The target was a DUF192 domain-containing protein from Methylomonas sp.

Target sequence: MNIRFIRIIHSLVFLLNAPASYPDNLLKPGVISFTNDLTLHVEIADTQELREFGLMQRTTLENNAGMLFVYPDEDVRGVWMKNTLLALDVLFLSETGKIVSMLQNLQPCKQSPCSIYSSHQKAQFMLEVNAGFIARHTIKLGQDVMLDYQHTMP

Starting antibody Fv, numbered sequentially along its heavy (H:) and light (L:) chains: VH: QVQLVESGGGVVQPGRSLRLSCAASGFTFDQFDMHWVRQAPGKGLEWVAIIKFLGRPAYYADSVKGRFTISRDNSKNTLHLQMNSLRAEDTAIYYCARDRFPEHGEFSSWIMAVWGQGTTVTVSS VL: QSVLTQPPSVSEAPRQRVTISCSGSSSNIGSQSVNWYQQFPGKAPKLLIYYNSKRPSGVSDRFSGSKSGTSASLAISGLQSEDEAYYYCAARDYRLKAGVFGGGTKLTVL

This is the structural model for those sequences.
């Protein structure tokens, strides 16, 4: 029996002792460090299926938490808020961790048709956080961030 | 009812040009990435090109790079393939295909969920 | 020249089970989801399996897919004569920035 996708697995993973490796279908933890000493604790969506589900159905998200979407290459990205219950801010990052695009205060969409939002720039990562994060922390376009996350290893 | 209808195929001589069209109906066209896929007689499927929902960027198979141009007109719900410098190996049925729209995050899943019936291009002298 | 490798044909008796293999690399099957298409002669392809193992609405549960490493498999149980078709595996190849297909497998129900 493979360990299935468990969206809340990391609520108790604030402990110092992370596993040596994660099963392929679990959301892995990661850390995002901004140049102003701001740190986010993120869940990693690095498979096509995990990225497509995203933060759907979540009713809460801690202000120092988020989800990092990891793509295998740089491309123009899109997002919509279908089945998403939280208002979100979105940061699109280049392959080097530079913020190339930002979307603020995307609202939940519960009824079709949902709006589609584009990065308009090529990005390799997308970071989703609670709405208000960009304004609260004065996040700027072109700012660099450090990404620290583990690959899935058997 | 979701439909994709290709047109513009025909018989042409090598070195000539041809423009294919795909008329889309039954869905919100400007929300989906679109593909062209071809199949030479008696052969398997070969991916040709993708164009993103905004009309850019586009990506091409190496076999057609520099000769083919994919484009779209979102106001008319049409997809196009301009084929220049045609060669005998371009002889195929050309299919228009709609990418699956993801639930959240990535728009392109490279899953061709809806296909047209195809239009035939024959390149011969 | 297909990027993904499939056997050119498979055959099996009615009501039996058959599997169709698909072999790729780390830049496609190894890192990306595998999809399967069914094509009857003279018809357009039809999506049969996506995300390795998911079935679109209207596809029988006799069809199942799986993936391990850089290989994938389509299984068809309870074979019926109407299952005779060509079957293609497909994936994105992120290095090529392209969709890639297997060469196709002709299924014959004996």
């Amino acid at each position: 029996m493979n360990i299935r996708f468990i969206r809340i697995i990391h609520s108790l993973v604030f402990l110092l002792n992370a596993p040596a490796s994660y099963p392929d279908n679990l959301l892995k933890p990661g850390v995002i460090s901004f140049t102003n000493d701001l740190t986010l604790h993120v869940e990693i969506a690095d498979t096509q299926e995990l990225r497509e589900f995203g933060l759907m159905q979540r009713t809460t998200l801690e202000n120092n938490a988020g989800m990092l979407f990891v793509y295998p290459d740089e491309d123009v990205r899109g997002v919509w808020m279908k089945n998403t219950l939280l208002a979100l801010d979105v940061l699109f990052l280049s392959e080097t961790g530079k913020i190339v695009s930002m979307l603020q205060n995307l609202q939940p969409c519960k009824q079709s048709p949902c709006s589609i939002y584009s990065s308009h720039q090529k990005a390799q990562f997308m970071l989703e956080v609670n709405a208000g994060f960009i304004a609260r922390h004065t996040i700027k376009l072109g700012q660099d961030v450090m990404l620290d996350y583990q690959h899935t290893m058997p | 009812q979701v439909q994709l209808v290709e047109s513009g195929g025909g018989v042409v001589q090598p070195g000539r040009s041809l423009r294919l069209s795909c008329a889309a109906s039954g869905f919100t066209f400007d929300q989906f990435d679109m593909h062209w896929v071809r199949q030479a007689p008696g052969k398997g499927l070969e991916w040709v090109a993708i164009i993103k929902f905004l009309g850019r960027p586009a990506y091409y198979a190496d076999s057609v790079k520099g000769r083919f141009t994919i484009s779209r007109d979102n106001s008319k719900n049409t997809l196009h393939l301009q084929m220049n410098s045609l060669r005998a190996e371009d002889t195929a049925i050309y299919y228009c295909a709609r990418d699956r729209f993801p639930e959240h995050g990535e728009f392109s899943s490279w899953i061709m969920a809806v296909w047209g019936q195809g239009t035939t291009v024959t390149v011969s002298s | 020249q297909s990027v993904l490798t499939q056997p050119p044909s498979v055959s099996e008796a009615p009501r039996q089970r058959v599997t169709i293999s698909c072999s790729g690399s780390s830049s496609n099957i190894g890192s990306q989801s595998v999809n399967w298409y069914q094509q009857f002669p003279g018809k357009a392809p039809k999506l049969l399996i996506y995300y390795n193992s998911k079935r679109p609405s209207g596809v029988s549960d006799r069809f199942s897919g799986s993936k391990s490493g850089t290989s994938a498999s389509l299984a068809i149980s309870g074979l019926q004569s109407e299952d005779e078709a060509y079957y293609y595996c497909a994936a994105r190849d992120y290095r090529l920035k392209a969709g890639v297909f297997g060469g196709g497998t002709k299924l014959t129900v004996l």

All structures and binding effects here are model predictions, and experiments might show otherwise.

## Mutant 1: L:Y94F

L:Y94, in CDR-L3, rested against target P72 (residues without a prefix are the target's). Judged against the starting design, the first parent, L:Y94F conferred essentially no change in predicted binding and was not kept. Phenylalanine preserved the contact, suggesting that the hydroxyl was dispensable.

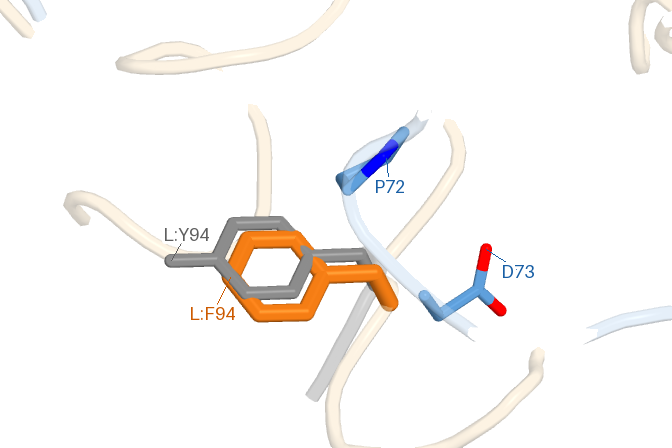
L:Y94F beside P72 and D73, with the old side chain gray, the new one orange and target residues blue. Throughout, dashed lines are the polar contacts of just the one model drawn; the text goes by what most predictions agree on, which may be fewer bonds.

## Mutant 2: H:H104S and L:K54R

H:H104, in CDR-H3, lay among M56, F69, V79 and M81 and hydrogen-bonded to E52, W80, T84 and E128. L:K54, in CDR-L2, formed a salt bridge with E49.

The sequence containing both mutations was predicted to bind far more tightly and became the parent. The pose shifted: H:S104 and the backbones of H:G105 and H:E106 hydrogen-bonded to E52, while L:R54 retained the salt bridge. Giving up histidine's many contacts may have let the loop settle against E52, but neither mutation was tested alone.

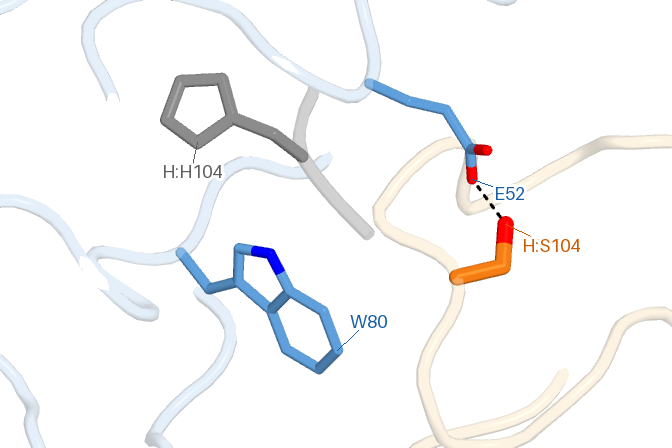
H:H104S near E52 and W80, with the old binder laid onto the new pose.

## Mutant 3: H:E106S

H:E106 touched Q48 and E52 and paired with R51. Relative to the parent, H:E106S made the modelled interaction far weaker and was dropped. Serine only grazed R51, E52 and W80. Being short and neutral, it could not replace the salt bridge, which probably mattered in this parent.

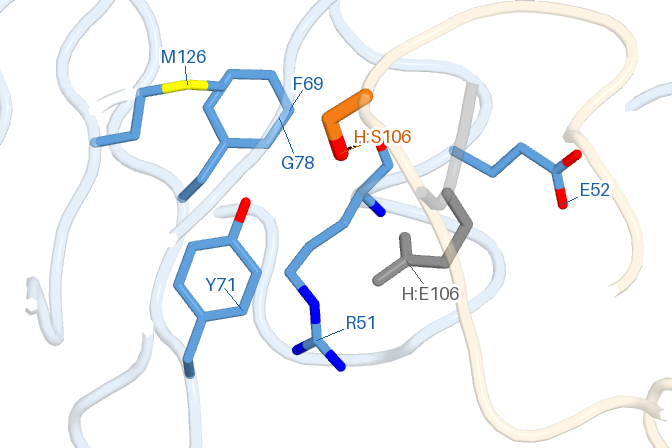
H:E106S near R51, E52 and Y71, with the old binder laid onto the new pose.

## Mutant 4: L:S33A

L:S33, in CDR-L1, hydrogen-bonded to Q48. Once L:S33A was introduced, the predicted interaction weakened, so serine stayed. Alanine bonded to Q48 only through its backbone, suggesting that the hydroxyl was a useful partner for the glutamine amide.

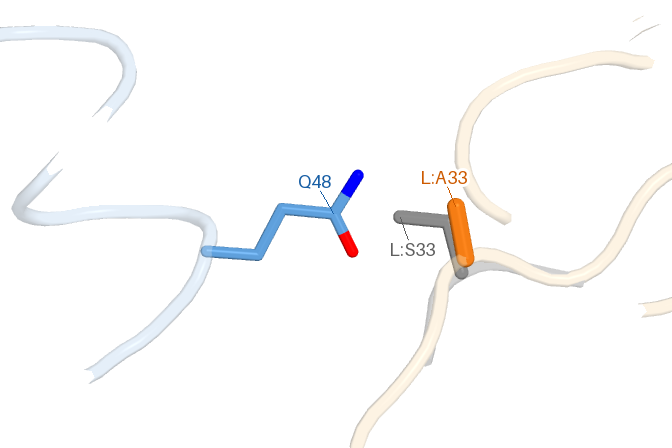
L:S33A beside Q48, with the old binder laid onto the new pose.

## Mutant 5: H:P102L and L:R92E

H:P102 brushed W80, and L:R92 formed a salt bridge with D73. Together, H:P102L and L:R92E greatly weakened the computed interaction and were discarded.

The pose moved. Leucine reached E52 and made a backbone bond to W80, but H:S104 and H:G105 lost their bonds to E52, and L:E92 put a negative charge beside D73. Repulsion, a loop loosened by losing proline, or both could have been responsible.

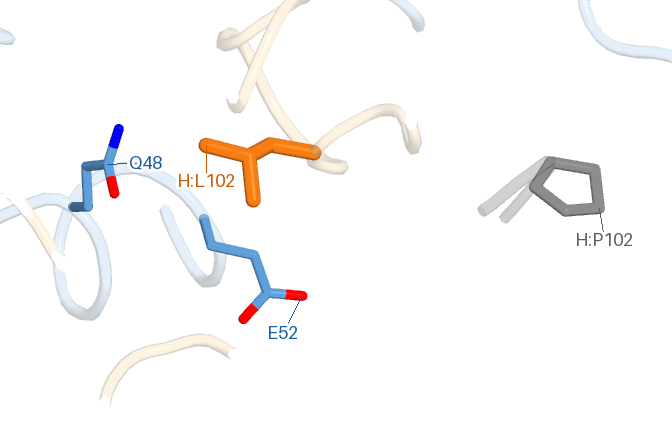
H:P102L near Q48 and E52, with the old binder laid onto the new pose.

## Mutant 6: H:F107V and L:Y51H

H:F107 covered G78, V79, W80 and I116, while L:Y51 lay against Q48 and E52, hydrogen-bonding to the latter. Introducing H:F107V and L:Y51H decreased predicted affinity, and the parent stood.

Histidine kept tyrosine's contacts, but valine fell short of W80, and the neighboring L:R54 lost its bridge to E49. Reduced hydrophobic coverage was a plausible cause, though either mutation could have contributed.

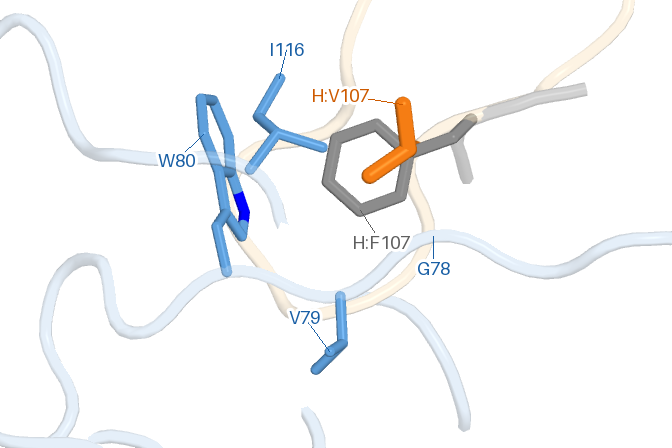
H:F107V beside G78, V79, W80 and I116.

## Mutant 7: H:F53Y

H:F53, in CDR-H2, sat against I116 and S118. Compared with the parent, H:F53Y conferred greatly diminished predicted binding and was rejected. The complex could not be modelled reliably, so no contacts explained the loss. The added hydroxyl may have lacked room or a bonding partner.

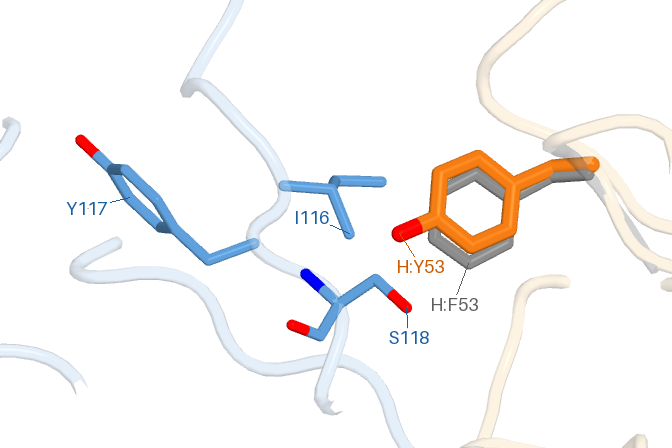
H:F53Y near I116, Y117 and S118, with the mutant laid onto the parent's pose.

## Mutant 8: H:E103P

H:E103 made a backbone hydrogen bond to K82. The sequence containing H:E103P was predicted to bind far more loosely and was set aside.

In a shifted pose, proline touched E52, M56 and W80, but H:S104, H:G105 and H:E106 all lost their bonds to E52. Replacing glutamate probably disturbed the loop's arrangement, at a cost the new packing did not repay.

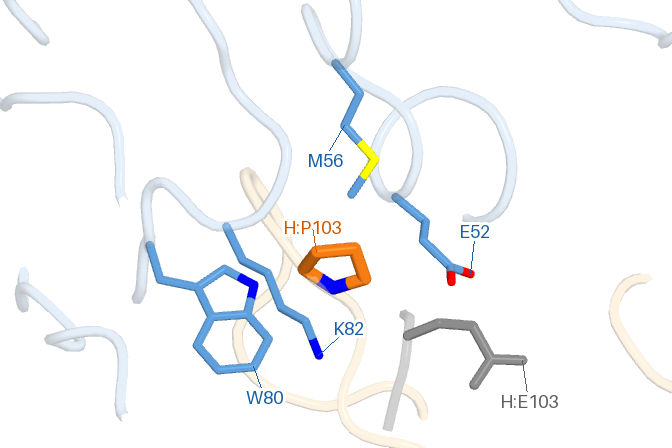
H:E103P near E52, M56, W80 and K82, with the old binder laid onto the new pose.

## Mutant 9: H:F107L

H:F107 lay across G78, V79, W80 and I116. H:F107L made the modelled interaction neither clearly stronger nor weaker, so phenylalanine remained. Unlike valine, leucine still reached W80 along with the rest of the patch. Hydrophobic reach apparently mattered more than aromaticity.

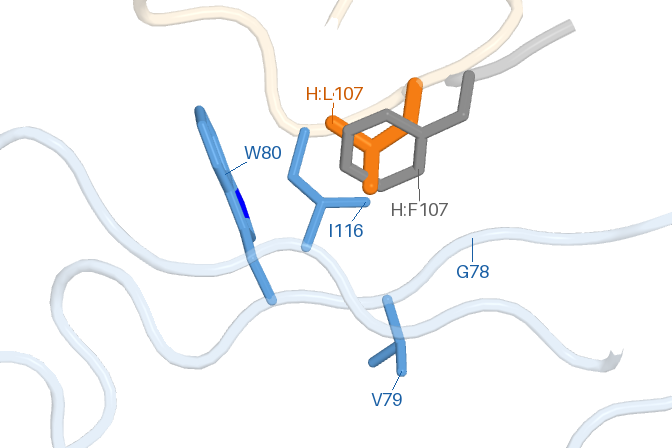
H:F107L beside G78, V79, W80 and I116.

## Mutant 10: L:Q32N

L:Q32, in CDR-L1, made only glancing contact with P72. With L:Q32N in place, the predicted interaction strengthened, and this mutant became the parent.

The shorter amide merely skimmed Q48 and P72, while the backbones of H:S109 and L:S33 gained bonds to Q48. Those bonds had also appeared with H:F107L without benefit, so the contacts did not fully explain the gain.

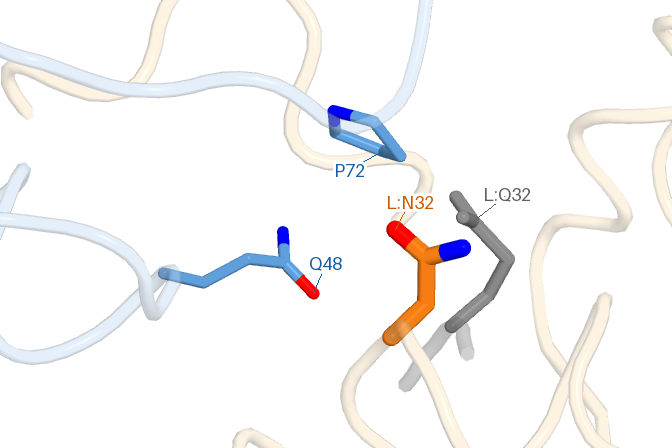
L:Q32N near Q48 and P72.

## Mutant 11: H:E103Y

H:E103 still met K82 through its backbone. H:E103Y sharply weakened the computed interaction and was not retained. No dependable pose emerged, leaving the cause uncertain. Like proline, tyrosine removed a negative charge near K82 and may have unsettled the loop.

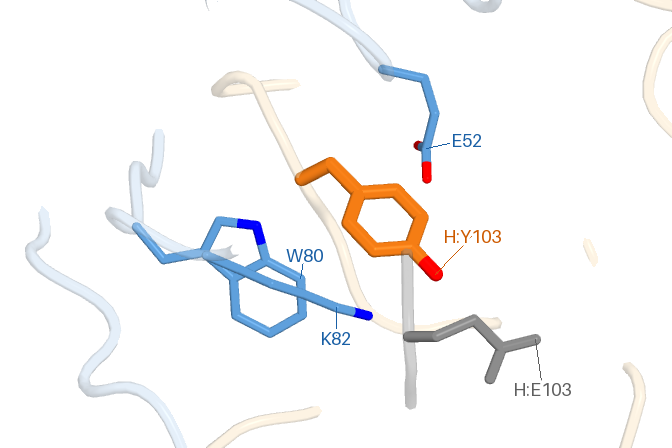
H:E103Y near E52, W80 and K82, with the mutant laid onto the parent's pose.

## Mutant 12: H:S108D

H:S108, in CDR-H3, had no consistent contact with the target. Introducing H:S108D increased predicted affinity, and it was carried into the new parent.

Aspartate formed a salt bridge with R77 and a backbone bond to Q48. It also approached the like-charged D75, but pairing with arginine apparently outweighed that repulsion.

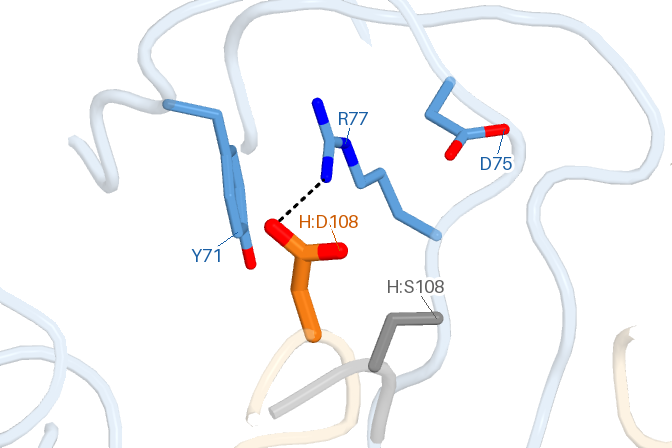
H:S108D near Y71, D75 and R77.

## Mutant 13: H:E103R

In this parent, H:E103 only lightly touched W80 and K82. H:E103R conferred much poorer predicted binding and was discarded.

Arginine settled against E52 and W80, the pose shifted, and H:K52 lost its bridge to D75. Proline, tyrosine and arginine had all fared badly here, suggesting that glutamate supported the loop's shape or local charge balance despite its sparse contacts.

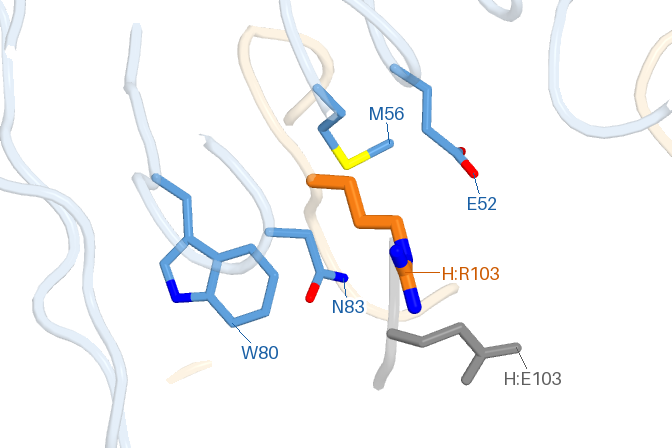
H:E103R near E52, M56, W80 and N83, with the old binder laid onto the new pose.

## Mutant 14: H:G55E and H:E106S

H:G55, in CDR-H2, had no lasting target contact, while H:E106 touched Q48 and E52 and paired with R51. The sequence containing both mutations was predicted to bind about as tightly as the parent, which was retained.

In an altered pose, H:E55 touched V76 and hydrogen-bonded to S118 and H120. H:S106 made little contact, but H:D108, absent when H:E106S was tried alone, now paired with R51. Either addition might have offset the loss of glutamate, so H:G55E could not be credited by itself.

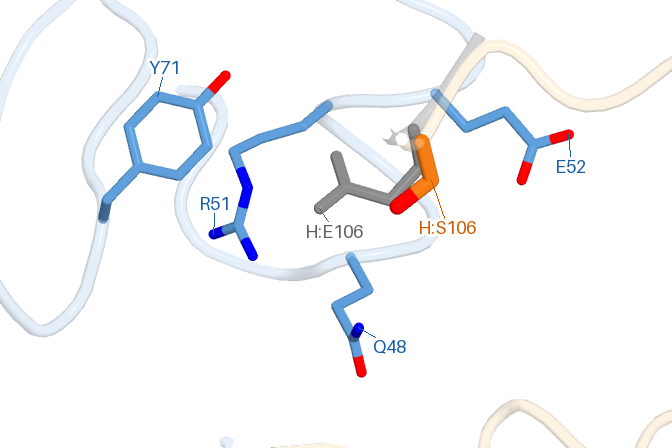
H:E106S near Q48, R51, E52 and Y71.

## Mutant 15: H:S104G

H:S104 lay against E52 and hydrogen-bonded to it. H:S104G made the modelled interaction weaker and was dropped. Glycine scarcely touched W80 and K82, and the backbone bonds from H:D108 and H:S109 to Q48 disappeared. Smallness alone was apparently insufficient: serine offered a hydroxyl and a less flexible backbone.

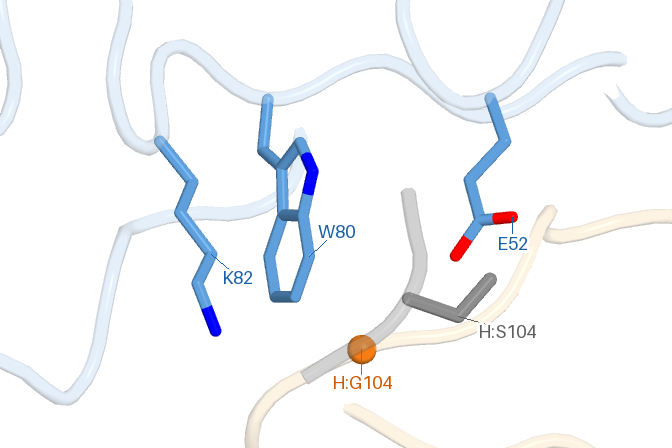
H:S104G near E52, W80 and K82.

## What the target wants

The best design carried H:H104S, H:S108D, L:Q32N and L:K54R. It had a confidently modelled interface and was predicted to bind far better than the start.

Final sequence: VH: QVQLVESGGGVVQPGRSLRLSCAASGFTFDQFDMHWVRQAPGKGLEWVAIIKFLGRPAYYADSVKGRFTISRDNSKNTLHLQMNSLRAEDTAIYYCARDRFPESGEFDSWIMAVWGQGTTVTVSS VL: QSVLTQPPSVSEAPRQRVTISCSGSSSNIGSNSVNWYQQFPGKAPKLLIYYNSRRPSGVSDRFSGSKSGTSASLAISGLQSEDEAYYYCAARDYRLKAGVFGGGTKLTVL

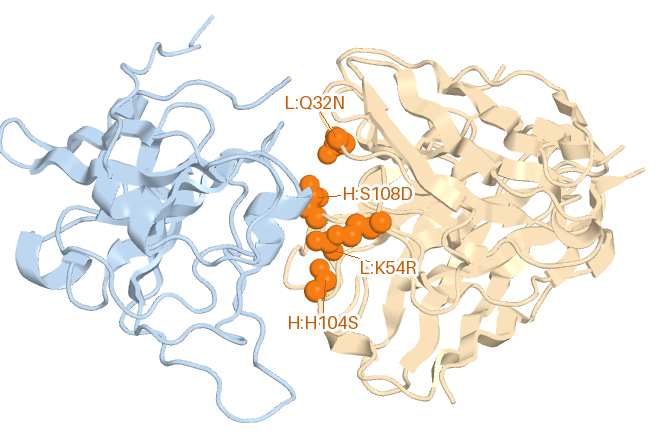
The final complex, with the target pale blue, the binder pale orange and side chains that differ from the start as orange spheres.

Along the target's helix, the predictions favored hydroxyl-bearing side chains at H:104 and L:51 for E52 and at L:33 for Q48. They favored a basic residue at L:54 opposite E49, and acids at H:106 and H:108 opposite R51 and R77. The acidic D73 and D75 were met by H:K52, L:R92 and L:K97.

The patch from G78 to W80, together with I116, suited phenylalanine or leucine at H:107, while either phenylalanine or tyrosine served at L:94 against P72. Asparagine was preferred to glutamine at L:32, for unclear reasons.

The predictions argued against adding a hydroxyl to H:F53, removing one from H:S104 or L:S33, replacing H:E103, or leaving R51 without an acidic partner. Less certainly, they discouraged an acid beside D73 or a side chain at H:107 too short to reach W80.